# Reshaping a nanobody against 4a-hydroxytetrahydrobiopterin dehydratase

Our target is 4a-hydroxytetrahydrobiopterin dehydratase.

Target sequence: MIMSLVNDKDIHHSLGKINGWTYINSSIKKVYTFDSYMDSIKFINLLATESEKANHHPDMVVGWCRIEIVYTSHDEGGVTATCLEMAKKADAIYLKN

Starting nanobody: QVQLVESGGALVQPGGSLRLSCAASGRTIRNYEVRWYRQAPGKEREWVAYISAGSGDTLYEDSVKGRFTISRDDARNTVYLQMNSLKPEDTAVYYCAAINPEDYSGKTYWGQGTQVTVSS

Predicted complex (target, then binder):
């Protein structure tokens, strides 16, 4: 395994640079809300494309105009640098759309 | 939704103590985790301390562990940072940040900051 877990302190440091993400249960999590259901589905599809490029995929909970995104490395058992990078990409996708 | 105001920052001598307050309004802080950050001039904002919603579990940055204590008083809708044995390196603007993990907005709420200066 070449991926390194990010320790709790560095996770909290990184979360201070982005908006709305929490660190819980060895994962980082954010809930996104949308004005319409189809906007939330568009977000999912755009994020899925980026997730395939990165070969790193979130767990998603899809509600009505509400998408919960969870990043963790199941192989490493916690939050990695890739998790934090994907959180930034998810935010970027949300802000553009 | 929730608005945060920090207070208690002051000029203090090395070895002194200060108690910072993060007073919340608009919403109860009970369901929010709260973090303290600090930013010295010309430096990145850095994390200092964390307290969970609910159980009140705490975590500290290594350089403040044993000197700083984060606590919450949900009845007063306020989170505190007790700072003891202050050093010149602790000089910074201190910010509290709150997030409710179940909040639909997915937003971190920030205060405006309070200045702490440790100087002889």

Every structure and every effect on binding that follows comes from computation, with nothing measured at the bench.

## Arg35 and the CDR3 loop

Numbering each chain sequentially, we begin with a binder carrying threonine in place of Arg35, tyrosine in place of Ile99, histidine in place of Lys107 and serine in place of Thr108. Arg35 rests on target Leu15 and hydrogen-bonds to the Trp21 backbone, while Ile99 covers target Gly20, Trp21 and Thr22. Lys107 grazes target Asn19 and Gly20, and Thr108 hydrogen-bonds to both. Carrying these mutations, the binder forms a weaker predicted interaction than the starting design. No reliable pose emerges, so we cannot assign blame.

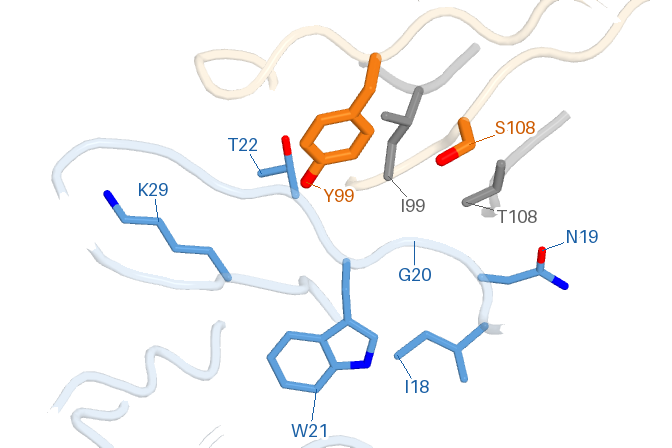
Tyrosine in place of Ile99 and serine in place of Thr108 near target Asn19 to Thr22, with old side chains gray, new ones orange and target residues blue. These views use one predicted model apiece and draw its polar contacts as dashes; the text counts only contacts that most of the models share.

Now take glutamate in place of Arg35, the neighbour of target Leu15 and Trp21. Compared with the running best, this mutation is predicted to reduce affinity. Its pose is uncertain, but a shorter, acidic side chain cannot donate arginine's hydrogen bond, which may be the cost.

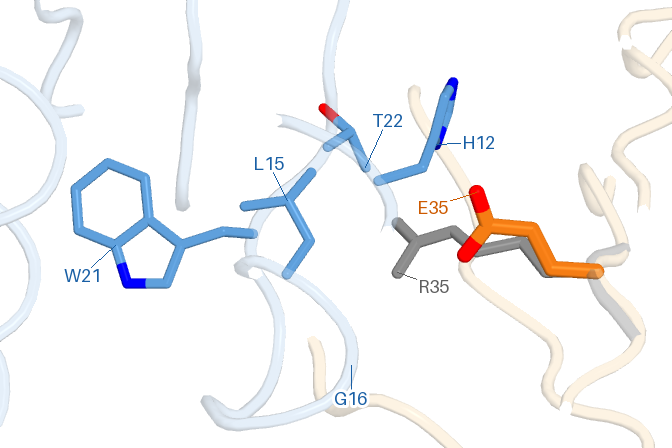
Glutamate in place of Arg35, laid onto the earlier pose beside target His12, Leu15 and Trp21.

Next comes lysine in place of Thr58, which has no lasting contact, with aspartate in place of Thr108, which bonds to target Asn19 and Gly20. Predicted binding is weaker. Without a trustworthy pose, we cannot tell which mutation matters.

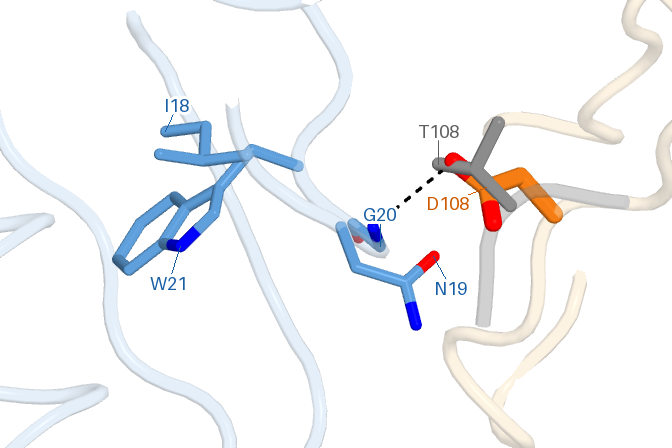
Aspartate in place of Thr108, near target Asn19 and Gly20.

Consider valine in place of Ser105 and glutamine in place of Lys107. The serine only brushes target Val31 and Thr33, as the lysine does Asn19 and Gly20. Should the binder carry both mutations, its predicted affinity rises sharply, and this becomes the running best. Val105 sits against target Thr33, Gln107 hydrogen-bonds to target Asn19, and binder Gly106 gains a backbone-to-backbone hydrogen bond with target Val31. Valine favours an extended backbone and glutamine offers a neutral amide, so together they plausibly settle CDR3 along the target's strand.

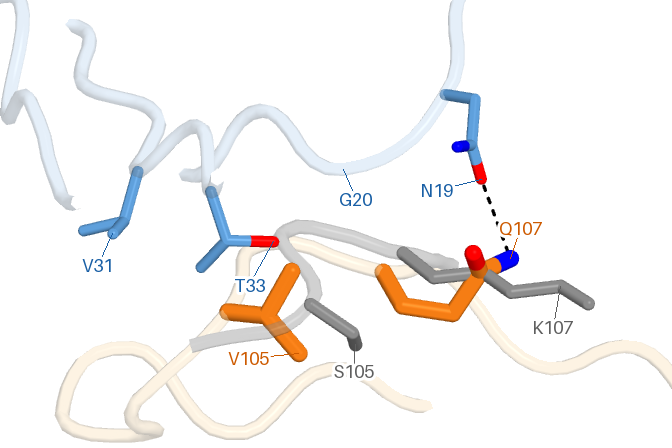
Valine in place of Ser105 and glutamine in place of Lys107, with target Asn19, Val31 and Thr33.

From there, we put leucine in place of Pro101, which leans on target Thr22, and tryptophan in place of Val105, which leans on target Thr33. With these, the binder is expected to bind far less tightly. No convincing pose appears; the loop may miss proline's stiffness or lack room for tryptophan.

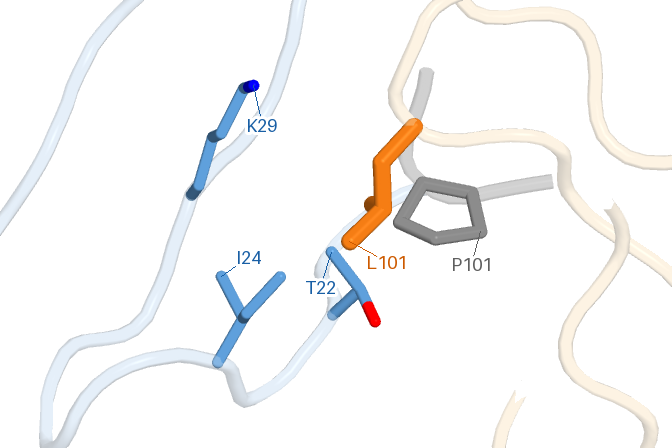
Leucine in place of Pro101, near target Thr22, Ile24 and Lys29.

## Across the target's helix and strands

This mutant has leucine in place of Tyr50, glutamine in place of Ile99, and glutamate in place of both Asp103 and Tyr104. Tyr50 touches target His12, and Ile99 spans target Gly20 to Thr22. Asp103 and Tyr104 bond through their backbones to target Arg66, and Tyr104 also lies against target Thr33 and Arg66. Under this mutant, interaction is predicted to be disfavoured. Leu50 keeps its contact and Gln99 hydrogen-bonds to target Gly20 and Thr22, but the Arg66 bonds vanish. Binder Arg35 loses target Leu15 and Trp21, and binder Leu59 loses target Asp8. Those losses apparently outweigh the gains.

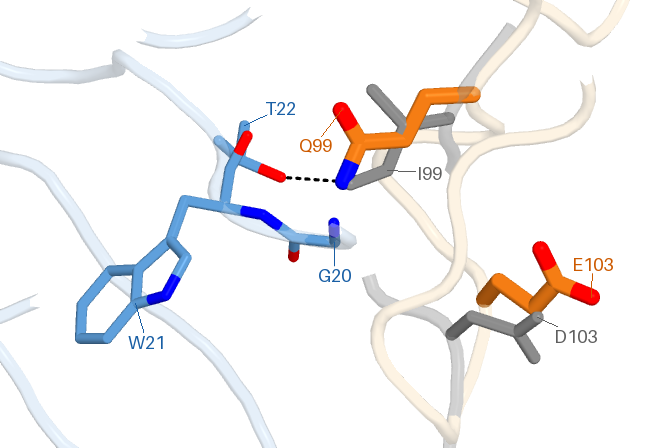
Glutamine in place of Ile99 and glutamate in place of Asp103, with target Gly20, Trp21 and Thr22.

Now we combine alanine in place of Glu33, leucine in place of both Tyr50 and Tyr104, and phenylalanine in place of Gly106. On the target, the glutamate bonds to Thr22, the tyrosines meet His12, Thr33 and Arg66, and the glycine pairs with Val31. The modelled interaction is much weaker than that of the running best. The pose is unresolved, though crowding at the glycine's site is one possibility.

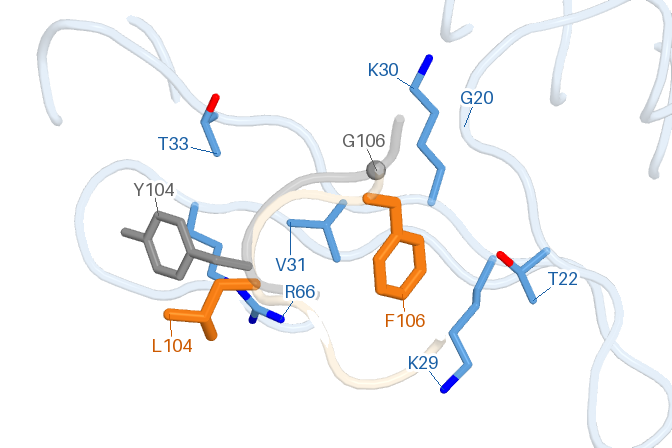
Phenylalanine in place of Gly106 and leucine in place of Tyr104, near target Val31, Thr33 and Arg66.

What about just threonine in place of Ile99, over target Gly20, Trp21 and Thr22? This is predicted to reduce affinity greatly. Threonine seems a poor fit here, but with no dependable pose, contacts cannot tell us why.

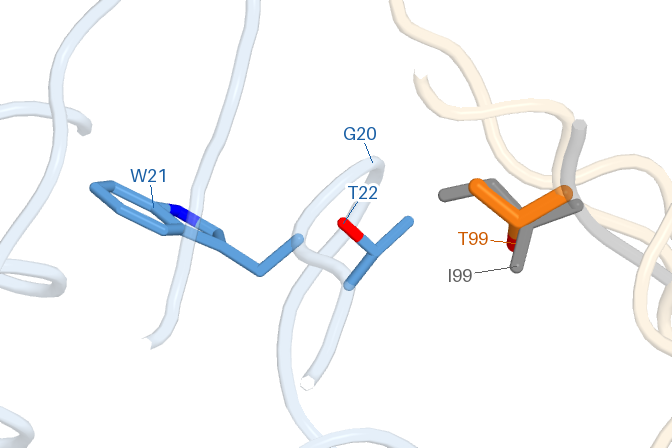
Threonine in place of Ile99, beside target Gly20, Trp21 and Thr22.

Take glutamine in place of Arg35, which contacts target Leu15 and Trp21, and isoleucine in place of Gly106, the backbone partner of target Val31. Computed binding is far weaker. Gln35 bonds to target His12, and Ile106 presses on Val31 without the backbone bond. Binder Gln107 and Thr108 release target Asn19, and binder Ile99 leaves Trp21. Added bulk may be levering CDR3 away, although the missing arginine could also matter.

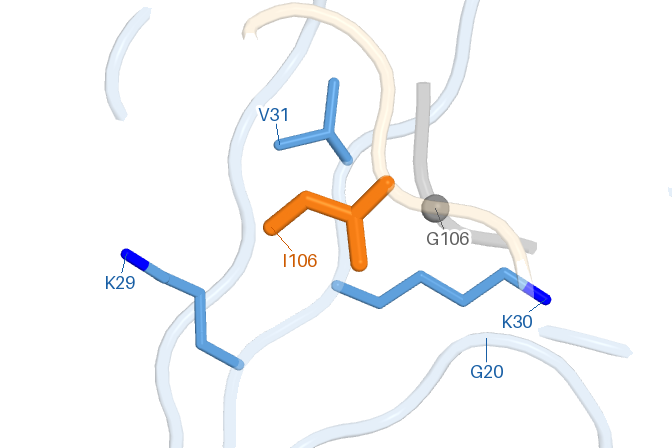
Isoleucine in place of Gly106, among target Gly20, Lys30 and Val31.

Then we have tyrosine in place of both Arg35 and Ile99, which between them touch target Leu15 and Gly20 to Thr22. Should the binder carry this pair, its predicted affinity falls steeply. We get no clear pose; perhaps the rings crowd each other near target Trp21.

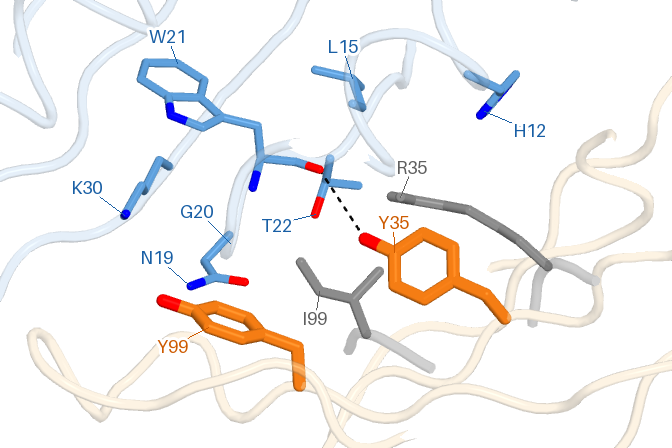
Tyrosine in place of Arg35 and Ile99, near target His12, Leu15, Trp21 and Thr22.

Try arginine in place of Tyr50, which rests against target His12. With it, the binder is expected to bind less tightly. Arg50 still reaches His12 and binder Glu61 gains contact with target Lys9, but binder Asp62 loses its salt bridge to that lysine and binder Trp47 loses target His13. An aromatic ring may seat this helix better.

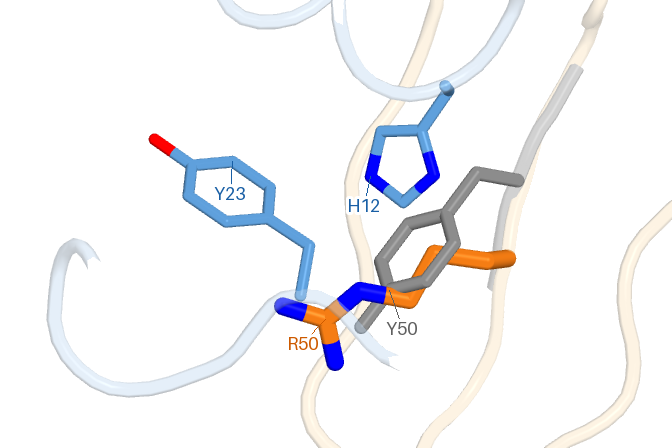
Arginine in place of Tyr50, with target His12 and Tyr23.

## CDR3 from Tyr104 to Thr108

Here is isoleucine in place of Tyr104, whose ring lies on target Thr33 and Arg66. Under this mutant, the predicted interaction is essentially unaffected, and the running best keeps tyrosine. The packing goes while the backbone bond to Arg66 survives, suggesting that the ring contributes little.

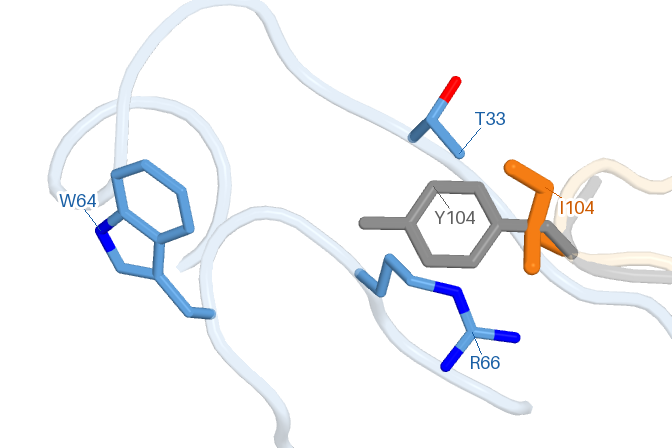
Isoleucine in place of Tyr104, near target Thr33, Trp64 and Arg66.

Now put proline in place of that same Tyr104, along with threonine in place of Glu33, which bonds to target Thr22. Carrying both, the binder forms a far weaker modelled interaction. It cannot be placed reliably. Proline may distort the loop's backbone, though we cannot separate that from losing the glutamate.

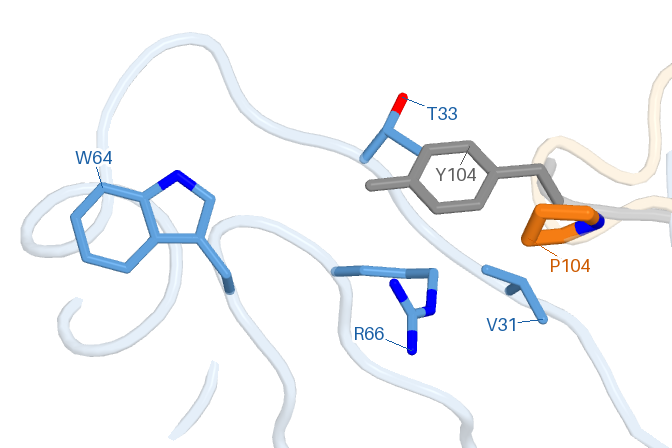
Proline in place of Tyr104, near target Val31, Thr33 and Arg66.

Another mutant brings valine in place of Pro101, serine in place of both Tyr104 and Gly106, and aspartate in place of Thr108. The old residues' target partners are, in order, Thr22; Thr33 and Arg66; Val31; and Asn19 and Gly20. This set is predicted to reduce affinity substantially. Ser104 keeps the Arg66 bond, Ser106 meets target Gly20, Lys30 and Val31, and Asp108 retains its predecessor's hydrogen bonds. Yet Val101 loses contact, binder Arg35 leaves target Leu15 and Trp21, and binder Ile99 also leaves Trp21. Local contacts can apparently survive while the wider fit deteriorates.

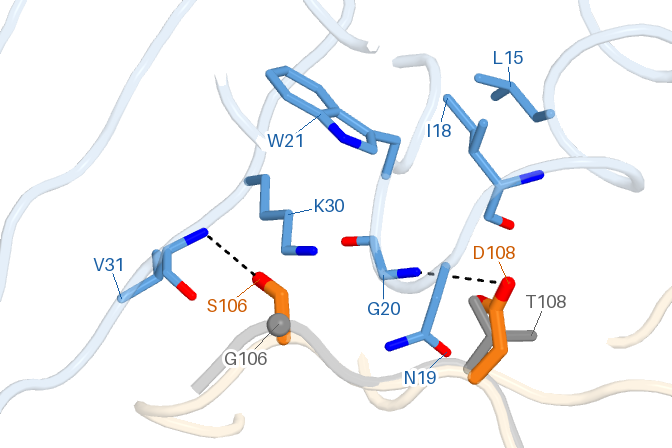
Aspartate in place of Thr108 and serine in place of Gly106, with target Asn19, Gly20, Lys30 and Val31.

We turn to threonine in place of Arg35, beside target Leu15 and Trp21, and glutamine in place of Thr108, bonded to target Asn19 and Gly20. Predicted binding is much weaker. Gln108 holds only Gly20, and Thr35 makes no steady contact. Binder Tyr37 loses its bonds to the target backbone at His12 and Gly16, and binder Ile99 loses Trp21. Threonine is probably too short to do arginine's job.

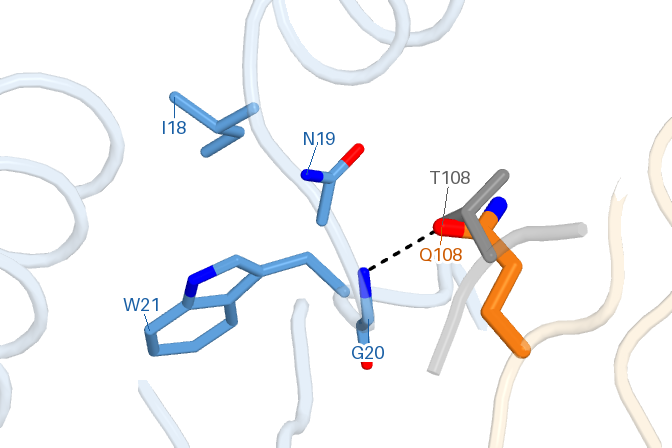
Glutamine in place of Thr108, near target Asn19, Gly20 and Trp21.

## CDR2 and its neighbouring loops

Consider aspartate in place of Glu33, threonine in place of Tyr50, isoleucine in place of Leu59 and threonine in place of Asp103. The originals contact target Thr22, His12, Asp8 and Arg66, respectively. Should the binder carry these, its computed affinity falls. All those contacts fade or disappear, and binder Val105 slips off target Thr33. Lost reach, especially at binder positions 33 and 50, is a plausible cause.

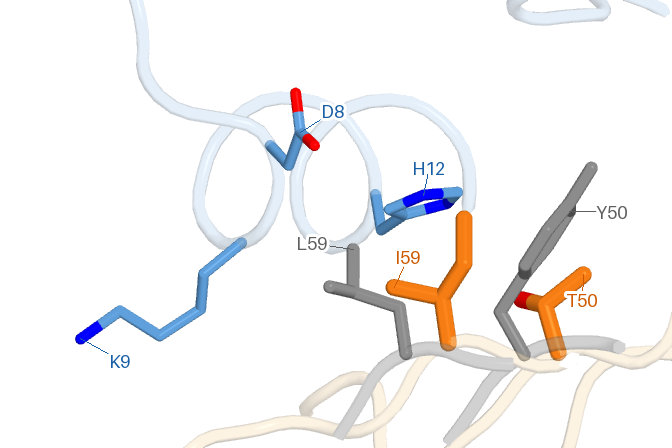
Isoleucine in place of Leu59 and threonine in place of Tyr50, with target Asp8, Lys9 and His12.

Now take glutamine in place of Leu59, which lies against target Asp8. With this mutation, the binder is expected to bind more tightly, and we carry it forward. Gln59 keeps that contact and adds a hydrogen bond to target His12, so an amide seems to suit this polar helix face. Binder Arg35 trades target Leu15 and Trp21 for a bond to His12, while at target Lys9, contact from binder Glu61 replaces the salt bridge from binder Asp62.

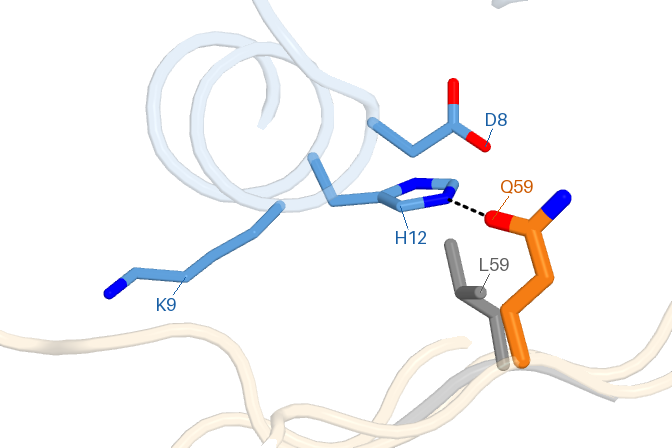
Glutamine in place of Leu59, with target Asp8, Lys9 and His12.

Onto that go serine in place of Arg30, arginine in place of Asp57, asparagine in place of Ile99 and glutamate in place of Tyr104. Arg30 and Asp57 have no stable target contact; Ile99 covers target Gly20 to Thr22, and Tyr104 meets target Thr33 and Arg66. Under this mutant, interaction is predicted to be favoured, making it the running best. Ser30 and Arg57 remain unengaged, Asn99 touches only Thr22, and Glu104 merely skims the target. Binder Glu33 and Arg35 gain packing against target Thr22 and His12, respectively, while binder Asp103 loses its Arg66 bond. These contacts do not readily explain the gain, and no single mutation can claim it.

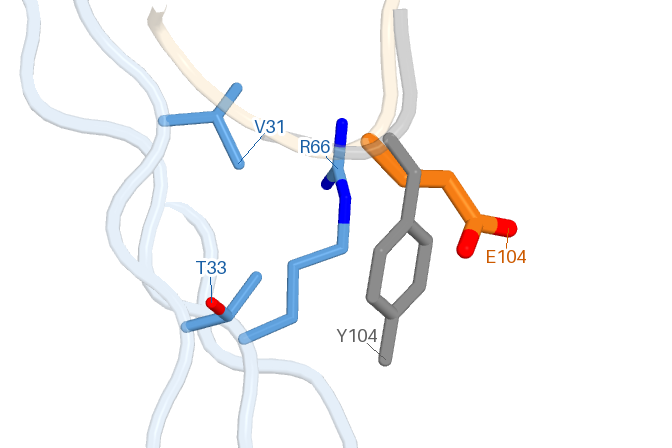
Glutamate in place of Tyr104, near target Val31, Thr33 and Arg66.

## The whole interface

That mutant is our overall best, with a confidently modelled interface and far stronger predicted binding than the start. It carries Ser30, Arg57, Gln59, Asn99, Glu104, Val105 and Gln107.

Final sequence: QVQLVESGGALVQPGGSLRLSCAASGRTISNYEVRWYRQAPGKEREWVAYISAGSGRTQYEDSVKGRFTISRDDARNTVYLQMNSLKPEDTAVYYCAANNPEDEVGQTYWGQGTQVTVSS

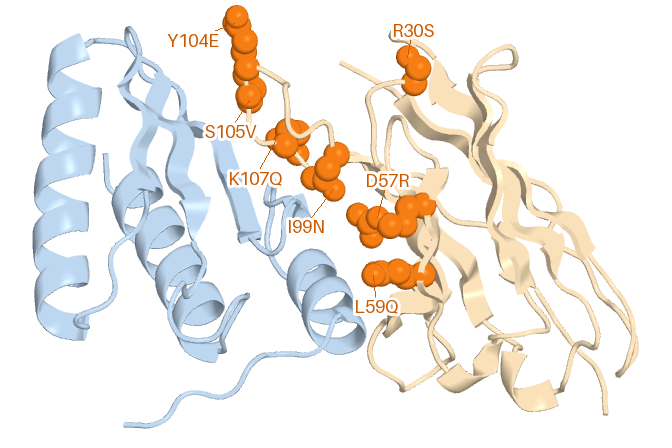
The final complex, with the target pale blue, the binder pale orange and side chains that differ from the start as orange spheres.

So what does this target want? Along its helix, the predictions favour long hydrogen-bonding side chains and aromatic rings: binder Arg35, Gln59 and Tyr50 gather around target His12. The binder's framework supports them, with Tyr37, Trp47 and Trp110 against the helix, and Glu44 and Glu61 meeting target Lys17 and Lys9.

Along the target's loop and strands, they favour a close-lying CDR3. That means Pro101 against target Thr22, a small Gly106 pairing with target Val31, and polar Gln107 and Thr108 bonding to target Asn19. Val105 comes paired with Gln107, although its own packing does not persist. Binder position 104 can do without its ring, whereas position 99 is selective, accepting isoleucine or, in the final combination, asparagine.

The predictions argue against replacing the binder's Arg35, and against threonine at 99 or arginine at 50. More tentatively, since these come only in combinations, they also discourage bulk at 105 or 106, proline at 104, and replacing Glu33, Pro101 or Thr108.